Researcher: The target is a LytTr DNA-binding domain-containing protein from Spirosomataceae, possibly just one domain of it.

Its sequence: MTRTKYPESKEILCLQADVNYTIFHLIGGRKMISSSTLKRYVESPNFKSFLQINRGTLVNPNYIRKVISIGNQKHIILNNGQEVLVSRRRLTVLDNLKN

The starting binder, a nanobody: QVQLQESGGGLVQAGGSLRLSCAASERTSSTYNMGWFRQGPGKEREFAAAIFRRGGSTYYADSVKGRFTISRDNDKNTVYLQMNSLKPDDTAVYYCAALRSDFIVIVGYKLDADYWGQGTQVTVSS

Here is the predicted structure of the unmutated complex.
């Protein structure tokens, strides 16, 4: 299959759900959209190293610039400046980043 | 093999409406993800709207969301773009495209669709 190819993981900052499809945020400000839901990528071995920080967002930990706290909530800032809330029930996904 | 022919372009006053059609060769509209792209004067070609073959979900560029509607009629092998509330900035050559890939570039990349139509001019006067 010559025309269906995932971007390489090193090019991907995060995947975001958008209704029934997934937006790939790539380096260089590029974006791609997939007709598959985020669930497909969450369950894919190709994204095993990525962190699901909320129901709709799967991030590449290599592109996390910093984690900030605002009150009792945590936010991830990606290298492209995107700010993403970490859902309360998923805070433990950050444990390996801090330690 | 895949042939795409746009029609329905023309001159329209700001605030007006146009409906573009893309007639495709047999089974193309149900076999491929379909899209509309546009190229304004002095600009690069940019994404406007897409309709996915699986599930028929649609996606729109921010600049046209709420004003444009993409649709298809698989029995006629035709894809449509209903354009409402047109603005002078919508002036462009509009291209129909067919893509085998489940991925569509929407920002920051020159599109390399598998098949392109020849385009239809839309001109919106103030």
């Amino acid at each position: 299959m010559t025309r269906t190819k995932y971007p390489e993981s090193k090019e991907i900052l995060c995947l975001q759900a958008d209704v029934n499809y997934t937006i790939f945020h790539l380096i260089g400000g590029r974006k791609m959209i997939s007709s598959s839901t985020l669930k497909r990528y969450v369950e894919s071995p190709n994204f095993k190293s990525f962190l699901q920080i909320n129901r709709g967002t799967l991030v590449n930990p290599n592109y996390i610039r910093k984690v900030i706290s605002i009150g009792n909530q945590k936010h991830i800032i990606l290298n492209n400046g995107q700010e993403v809330l970490v859902s309360r029930r998923r805070l433990t996904v950050l444990d390996n980043l801090k330690n | 093999q895949v042939q795409l022919q746009e029609s329905g372009g023309g001159l329209v006053q700001a605030g007006g409406s146009l409906r573009l059609s893309c007639a495709a060769s047999e089974r193309t509209s149900s076999t491929y993800n379909m899209g509309w792209f546009r190229q304004g004067p002095g600009k690069e070609r940019e994404f406007a709207a897409a309709i996915f073959r699986r599930g028929g979900s649609t996606y729109y560029a921010d600049s046209v969301k709420g004003r444009f509607t993409i649709s298809r009629d698989n029995d006629k092998n035709t894809v449509y773009l209903q354009m409402n509330s047109l603005k002078p900035d919508d002036t462009a050559v509009y291209y129909c495209a067919a893509l085998r890939s489940d991925f569509i570039v929407i920002v920051g990349y020159k599109l390399d669709a598998d098949y392109w139509g020849q385009g239809t001019q839309v001109t919106v006067s103030s």

Where is the site?

Modeller: It centres on the target's strands around Tyr21 and Lys31 to Ser34. The binder's CDR3 loop pairs backbone to backbone with the latter stretch, while CDR2 covers Tyr21. Numbering is sequential along each chain, and every residue below 50 mentioned here is the target's. All structures and outcomes are computed, with nothing measured in a lab.

Researcher: Do p.Phe52Asn and p.Asp114Gln make a better or a worse binder?

Modeller: A worse one, as predicted. Phe52 in CDR2 rests on the target's Tyr21 and Ser35, while Asp114 in CDR3 only grazes Arg3. The variant cannot be placed confidently. Losing the ring may matter, but the changes come together.

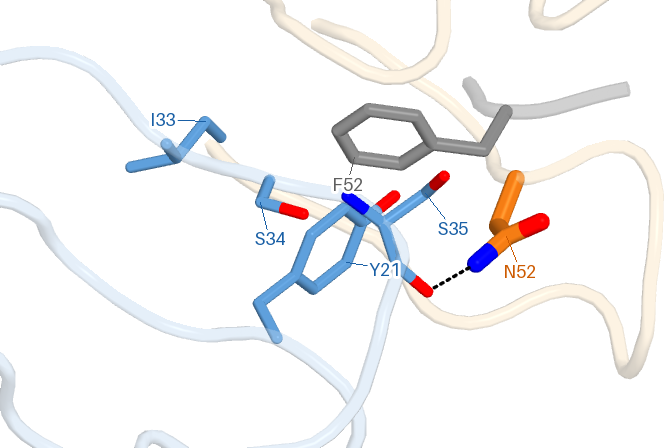
Change p.Phe52Asn near target Tyr21 and Ser35, with the old side chain gray, the new one orange and target residues blue. The close-ups each come from a single predicted structure, whose polar contacts are dashed; a bond that most other predictions lack is treated as absent in the text.

Researcher: Suppose p.Val105Thr and p.Gly108Val are present. Is binding poorer?

Modeller: Yes, it is predicted to be. In CDR3, Val105 lies against the target's Met32 and Gly108 brushes Arg30. No reliable complex emerges, so the cause is unclear, though valine restricts the backbone more than glycine.

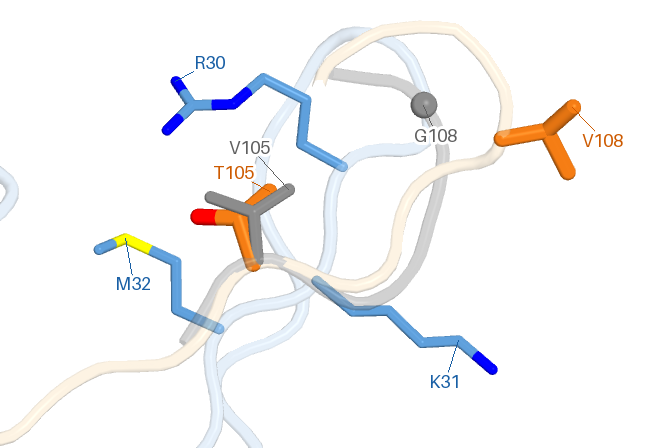
Changes p.Val105Thr and p.Gly108Val near target Arg30, Lys31 and Met32.

Researcher: Does p.Phe52Leu alone bind more tightly than the parent sequence?

Modeller: No, less tightly in the model, which finds no convincing arrangement. Leucine is still hydrophobic, so I infer that the target's Tyr21 and Ser35 suit a broad, flat ring.

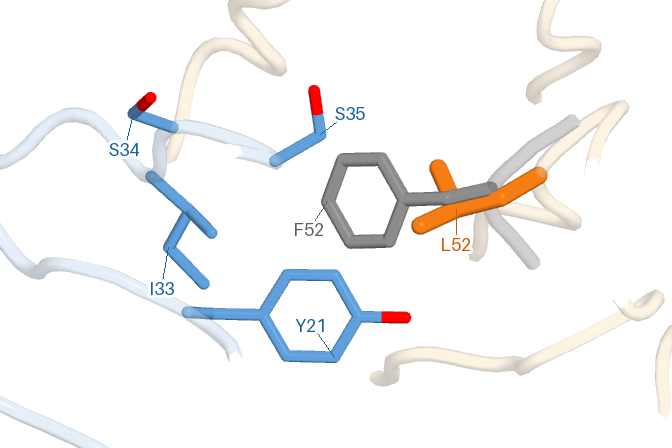
Change p.Phe52Leu near target Tyr21 and Ser35.

Researcher: Are p.Thr58Asp and p.Gly108Ala better or worse?

Modeller: Predicted worse, with the binder's placement uncertain. Thr58 hydrogen-bonds to the target's Tyr21 through its backbone, which aspartate could also do, and Gly108 hardly meets the target. These contacts don't explain the result.

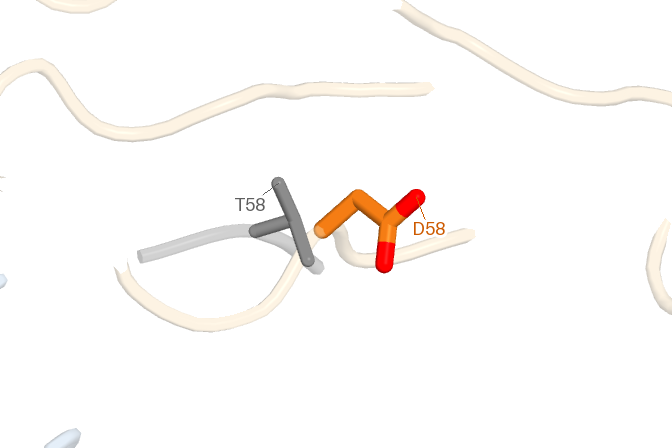
Change p.Thr58Asp, with no target residue close enough to draw.

Researcher: Would p.Tyr59Phe with p.Asp114Pro weaken binding?

Modeller: Yes, weaker binding is expected. Tyr59 in CDR2 leans on the target's Ile33. Phenylalanine keeps the ring without its hydroxyl, and proline constrains CDR3. With no dependable structure, I cannot blame either one.

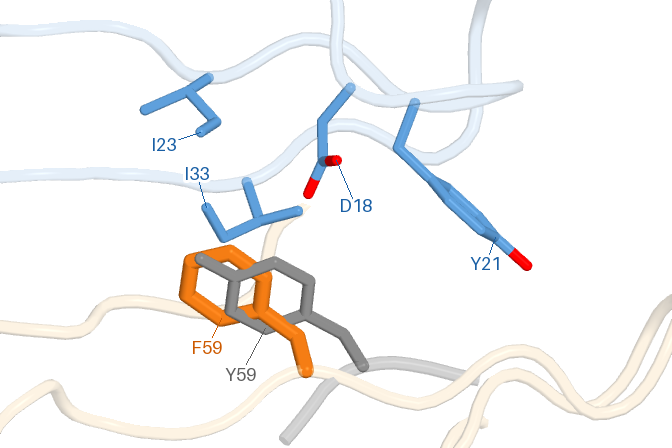
Change p.Tyr59Phe near target Asp18, Tyr21 and Ile33.

Researcher: Does the variant with p.Phe103Leu and p.Val107Ala bind more tightly?

Modeller: Yes, it is predicted to, and it becomes the parent sequence. Leu103 fills the same largely hydrophobic patch as phenylalanine, formed by the target's Tyr6, Phe24, Met32 and Ser34. Ala107 keeps valine's packing and backbone pairing with Lys31. The binder's Asp102 gains a backbone hydrogen bond to Thr4, and Ile106 reaches Met32. Smaller side chains may let CDR3 settle better, though neither earns the credit alone.

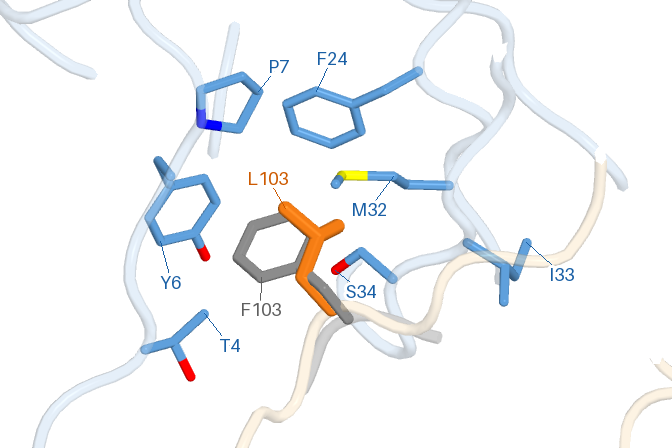
Change p.Phe103Leu among target Tyr6, Phe24, Met32 and Ser34.

Researcher: How do p.Ser57Val and p.Ala107Arg compare with this parent sequence?

Modeller: Predicted binding is worse. Ser57 in CDR2 hydrogen-bonds to the target's Tyr21, whereas valine only packs there. Arg107 retains the contacts with Lys31 but puts a positive charge beside it, which may be unfavorable. A new contact between binder Ser101 and Thr4 doesn't compensate.

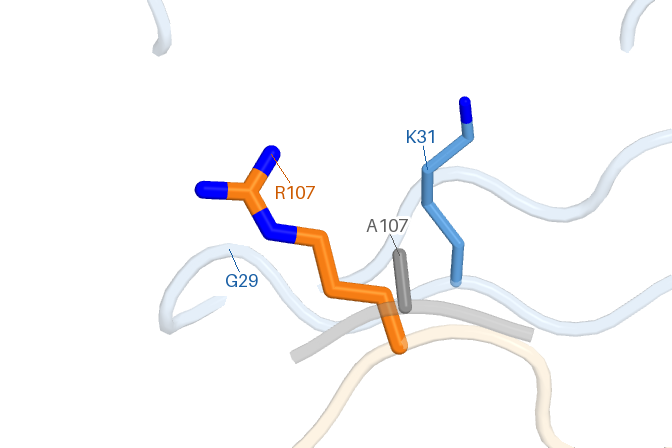
Change p.Ala107Arg near target Gly29 and Lys31.

Researcher: Suppose we have p.Tyr59Ile and p.Val105Phe. Is that a poorer binder?

Modeller: Yes, according to the model. In the parent sequence, Tyr59 hydrogen-bonds to the target's Asp18. Isoleucine cannot, although it still covers Tyr21 and Ile33. Phe105 touches Arg30 and Met32 just as valine does. The Ser57 bond to Tyr21 and the Ile106 contact with Met32 also disappear, suggesting a looser fit.

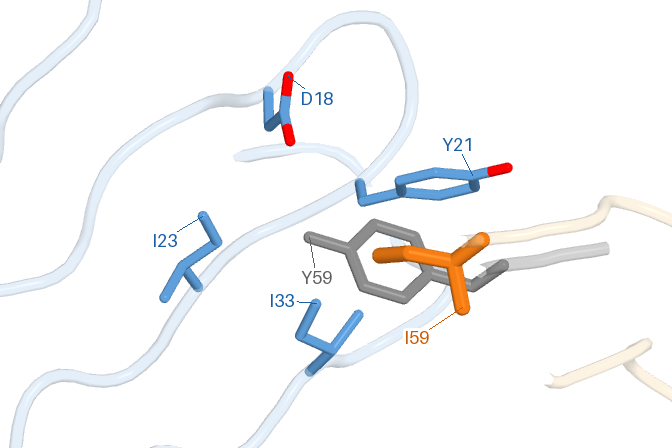
Change p.Tyr59Ile near target Asp18, Tyr21 and Ile33.

Researcher: Do p.Arg100Asp and p.Val105Gln tighten binding?

Modeller: Yes, in the prediction, and both are carried forward. Arg100 in CDR3 packs against the target's Thr2, while aspartate just skims Met1, Thr2 and Arg3. Gln105 keeps Met32 but leaves Arg30. Elsewhere, binder Asp102 forms a salt bridge with Arg40, and Phe52 reaches Ser34. A more negative loop plausibly suits this basic surface, but the two effects aren't separated.

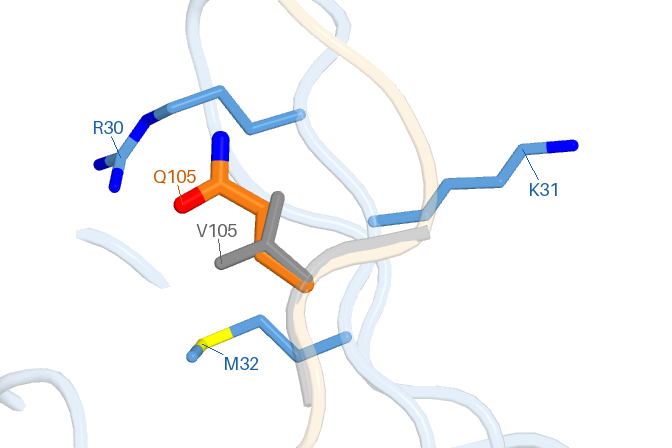
Change p.Val105Gln near target Arg30, Lys31 and Met32.

Researcher: Is p.Tyr109Pro better or worse?

Modeller: Predicted better, so it joins the parent sequence. Tyr109 in CDR3 has no lasting target contact, and proline only lightly meets Gly28 and Arg30. The binder's Phe52 also gains Ile33. With so little direct contact, proline may help by steadying the loop's shape.

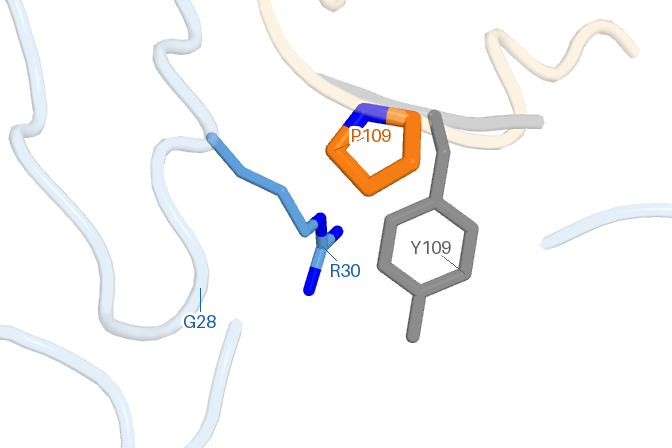
Change p.Tyr109Pro near target Gly28 and Arg30.

Researcher: Would p.Arg54Lys and p.Leu111Tyr make binding poorer?

Modeller: No, it is modelled as about the same, and the parent sequence stays. Lysine at CDR2 position 54 preserves a positive charge near the target's Arg40. Neither leucine nor tyrosine at 111 steadily engages the target.

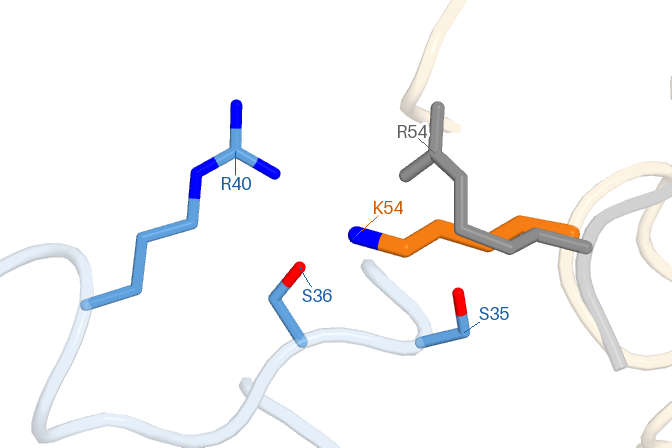
Change p.Arg54Lys near target Ser35, Ser36 and Arg40.

Researcher: Is binding tighter with p.Leu103Ile and p.Ala107Ile?

Modeller: No, it is predicted to be less tight. Ile103 keeps the target's Tyr6, Phe24 and Met32 but misses Pro7 and Ser34, which leucine reaches. Ile107 holds Lys31 as before. Binder Asp100 gains a salt bridge to Arg3 and Ser101 a hydrogen bond to Thr4, but Phe52 loses Ile33 and Tyr59 loses Asp18. Branching close to the backbone may fit poorly at either position.

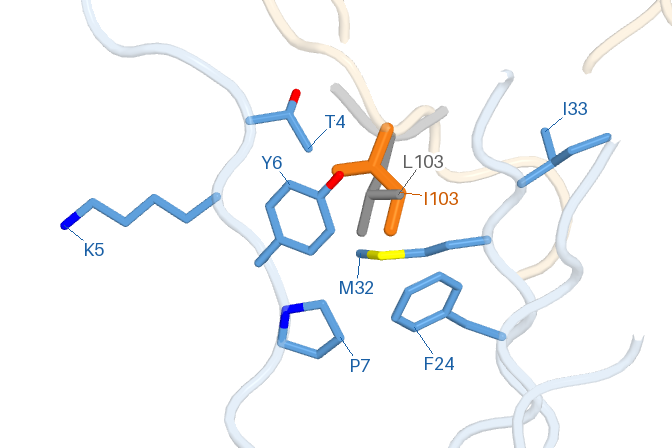
Change p.Leu103Ile among target Tyr6, Pro7, Phe24 and Met32.

Researcher: Does p.Gly55Arg help or hurt?

Modeller: Neither; predicted binding stays comparable, and it isn't kept. This CDR2 position makes no consistent target contact with either residue. The binder's Arg54 is no longer close to Arg40, with no evident benefit.

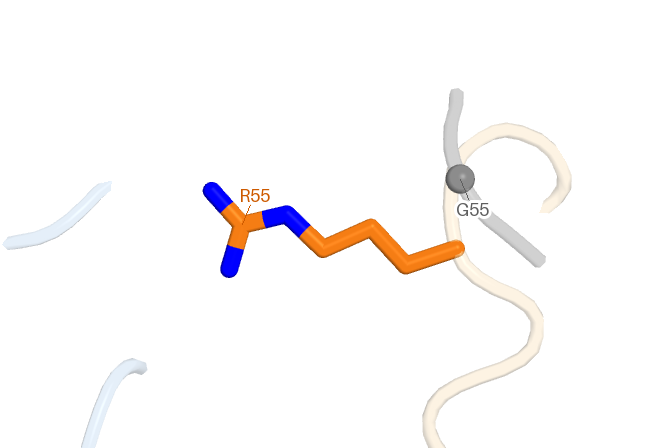
Change p.Gly55Arg, with no target residue close enough to draw.

Researcher: Suppose p.Ser57Leu is present. Does binding suffer?

Modeller: No, it is expected to be about as good, so the parent sequence stands. Ser57 now simply packs on the target's Tyr21, and leucine adds Asn20 and Ser35. Meanwhile, binder Arg54 parts from Arg40 and Tyr59 loses its bond to Asp18. Gains and losses may cancel.

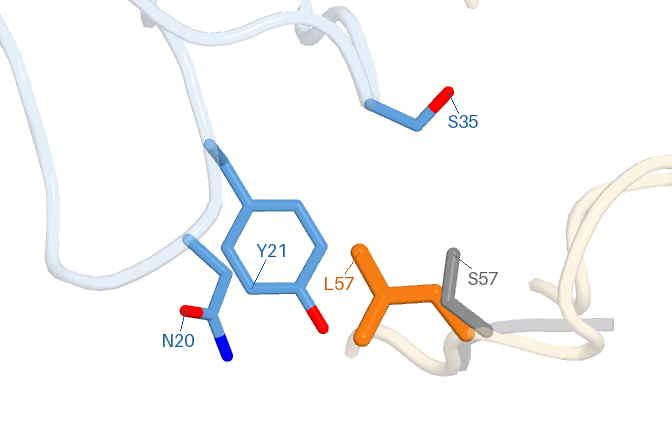
Change p.Ser57Leu near target Asn20, Tyr21 and Ser35.

Researcher: Does p.Ile104Arg bind more tightly than the parent sequence?

Modeller: No, far less tightly by prediction. Ile104 pairs its backbone with the target's Ile33, and with arginine no trustworthy complex appears. Isoleucine favors an extended strand, so a long, charged replacement beside a basic target may upset that pairing.

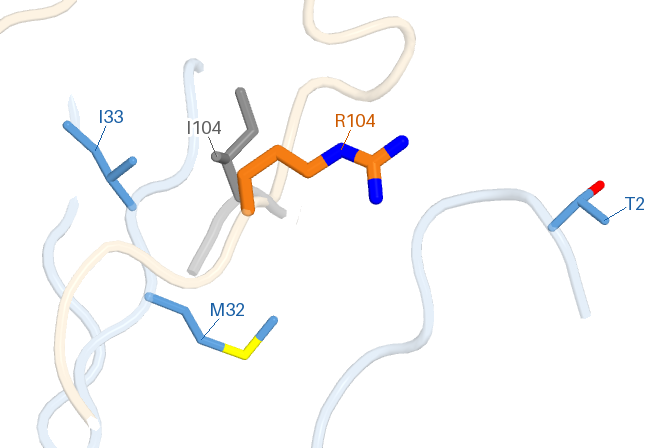
Change p.Ile104Arg near target Thr2, Met32 and Ile33.

Researcher: Do p.Phe52Tyr and p.Ser101Phe give a better or a worse binder?

Modeller: A worse one, as computed. Tyr52 keeps the target's Tyr21 and Ser35 and hydrogen-bonds to Ile33's backbone, but stops packing on Ile33 and Ser34. Ser101 in CDR3 barely reaches Thr4, while phenylalanine spreads over Thr4, Lys5 and Tyr6. Binder Asp114 gains a salt bridge to Arg3. The lost packing may outweigh these additions, though either change could be responsible.

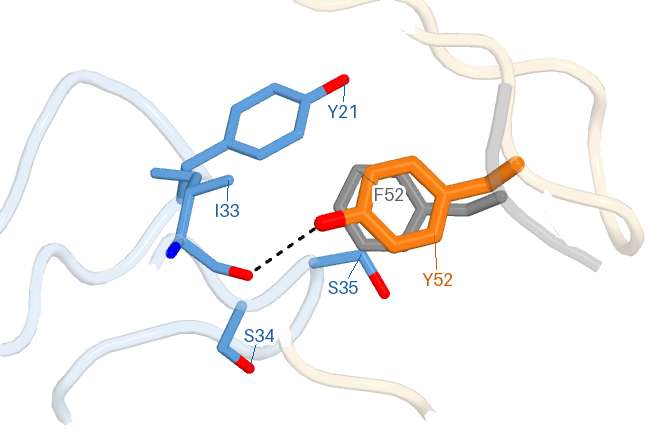
Change p.Phe52Tyr near target Tyr21, Ile33, Ser34 and Ser35.

Researcher: Would p.Arg54Lys with p.Lys110Asp be poorer?

Modeller: No, predicted binding is much the same, and neither is kept. Lys54 sits away from the target's Arg40 this round, and CDR3 position 110 has no stable contact with either charge. Binder Asp114 touches Arg3, to no apparent advantage.

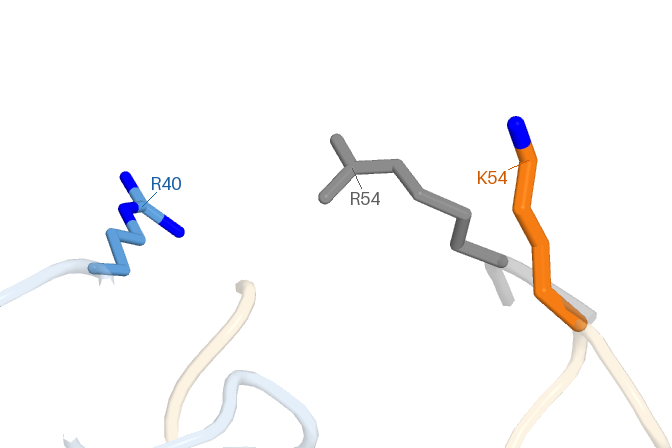
Change p.Arg54Lys near target Arg40.

Researcher: Which design is best overall?

Modeller: The one carrying p.Arg100Asp, p.Phe103Leu, p.Val105Gln, p.Val107Ala and p.Tyr109Pro. It has a confidently modelled interface and is predicted to bind far better than the start.

Its sequence: QVQLQESGGGLVQAGGSLRLSCAASERTSSTYNMGWFRQGPGKEREFAAAIFRRGGSTYYADSVKGRFTISRDNDKNTVYLQMNSLKPDDTAVYYCAALDSDLIQIAGPKLDADYWGQGTQVTVSS

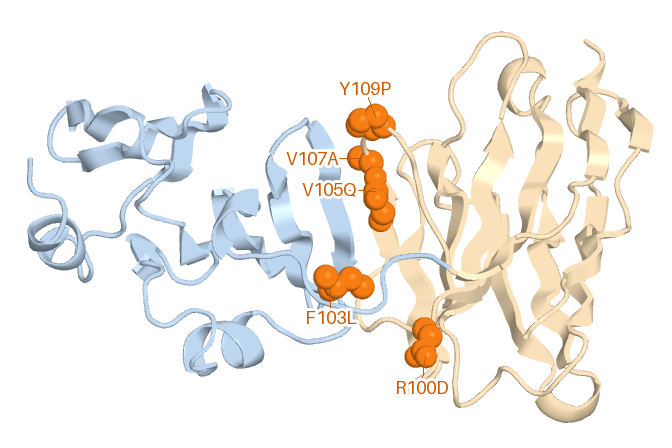
The final complex, with the target pale blue, the binder pale orange and side chains that differ from the start as orange spheres.

Researcher: What does this target want from a binder?

Modeller: The predictions favor a CDR3 strand whose positions 104, 106 and 107 pair through their backbones with the target's Ile33 and Lys31. They favor isoleucine at 104, leucine at 103 in the hydrophobic patch, small alanine at 107 and proline at 109. Glutamine works at 105, against Met32. Aspartates at 100 and 102 seem to suit the basic surroundings, with Asp102 bridging to Arg40. The choices at 100, 103, 105 and 107 rest on paired changes.

In CDR2, the predictions favor Phe52 and Tyr59 over the target's Tyr21 and Ile33. Position 57 accepts serine or leucine, while the changes at 54, 55, 110 and 111 matter little.

They argue against leucine at 52 and, most strongly, arginine at 104. Bulk at 107 and replacing Gly108 are also suspect, though neither is tried alone.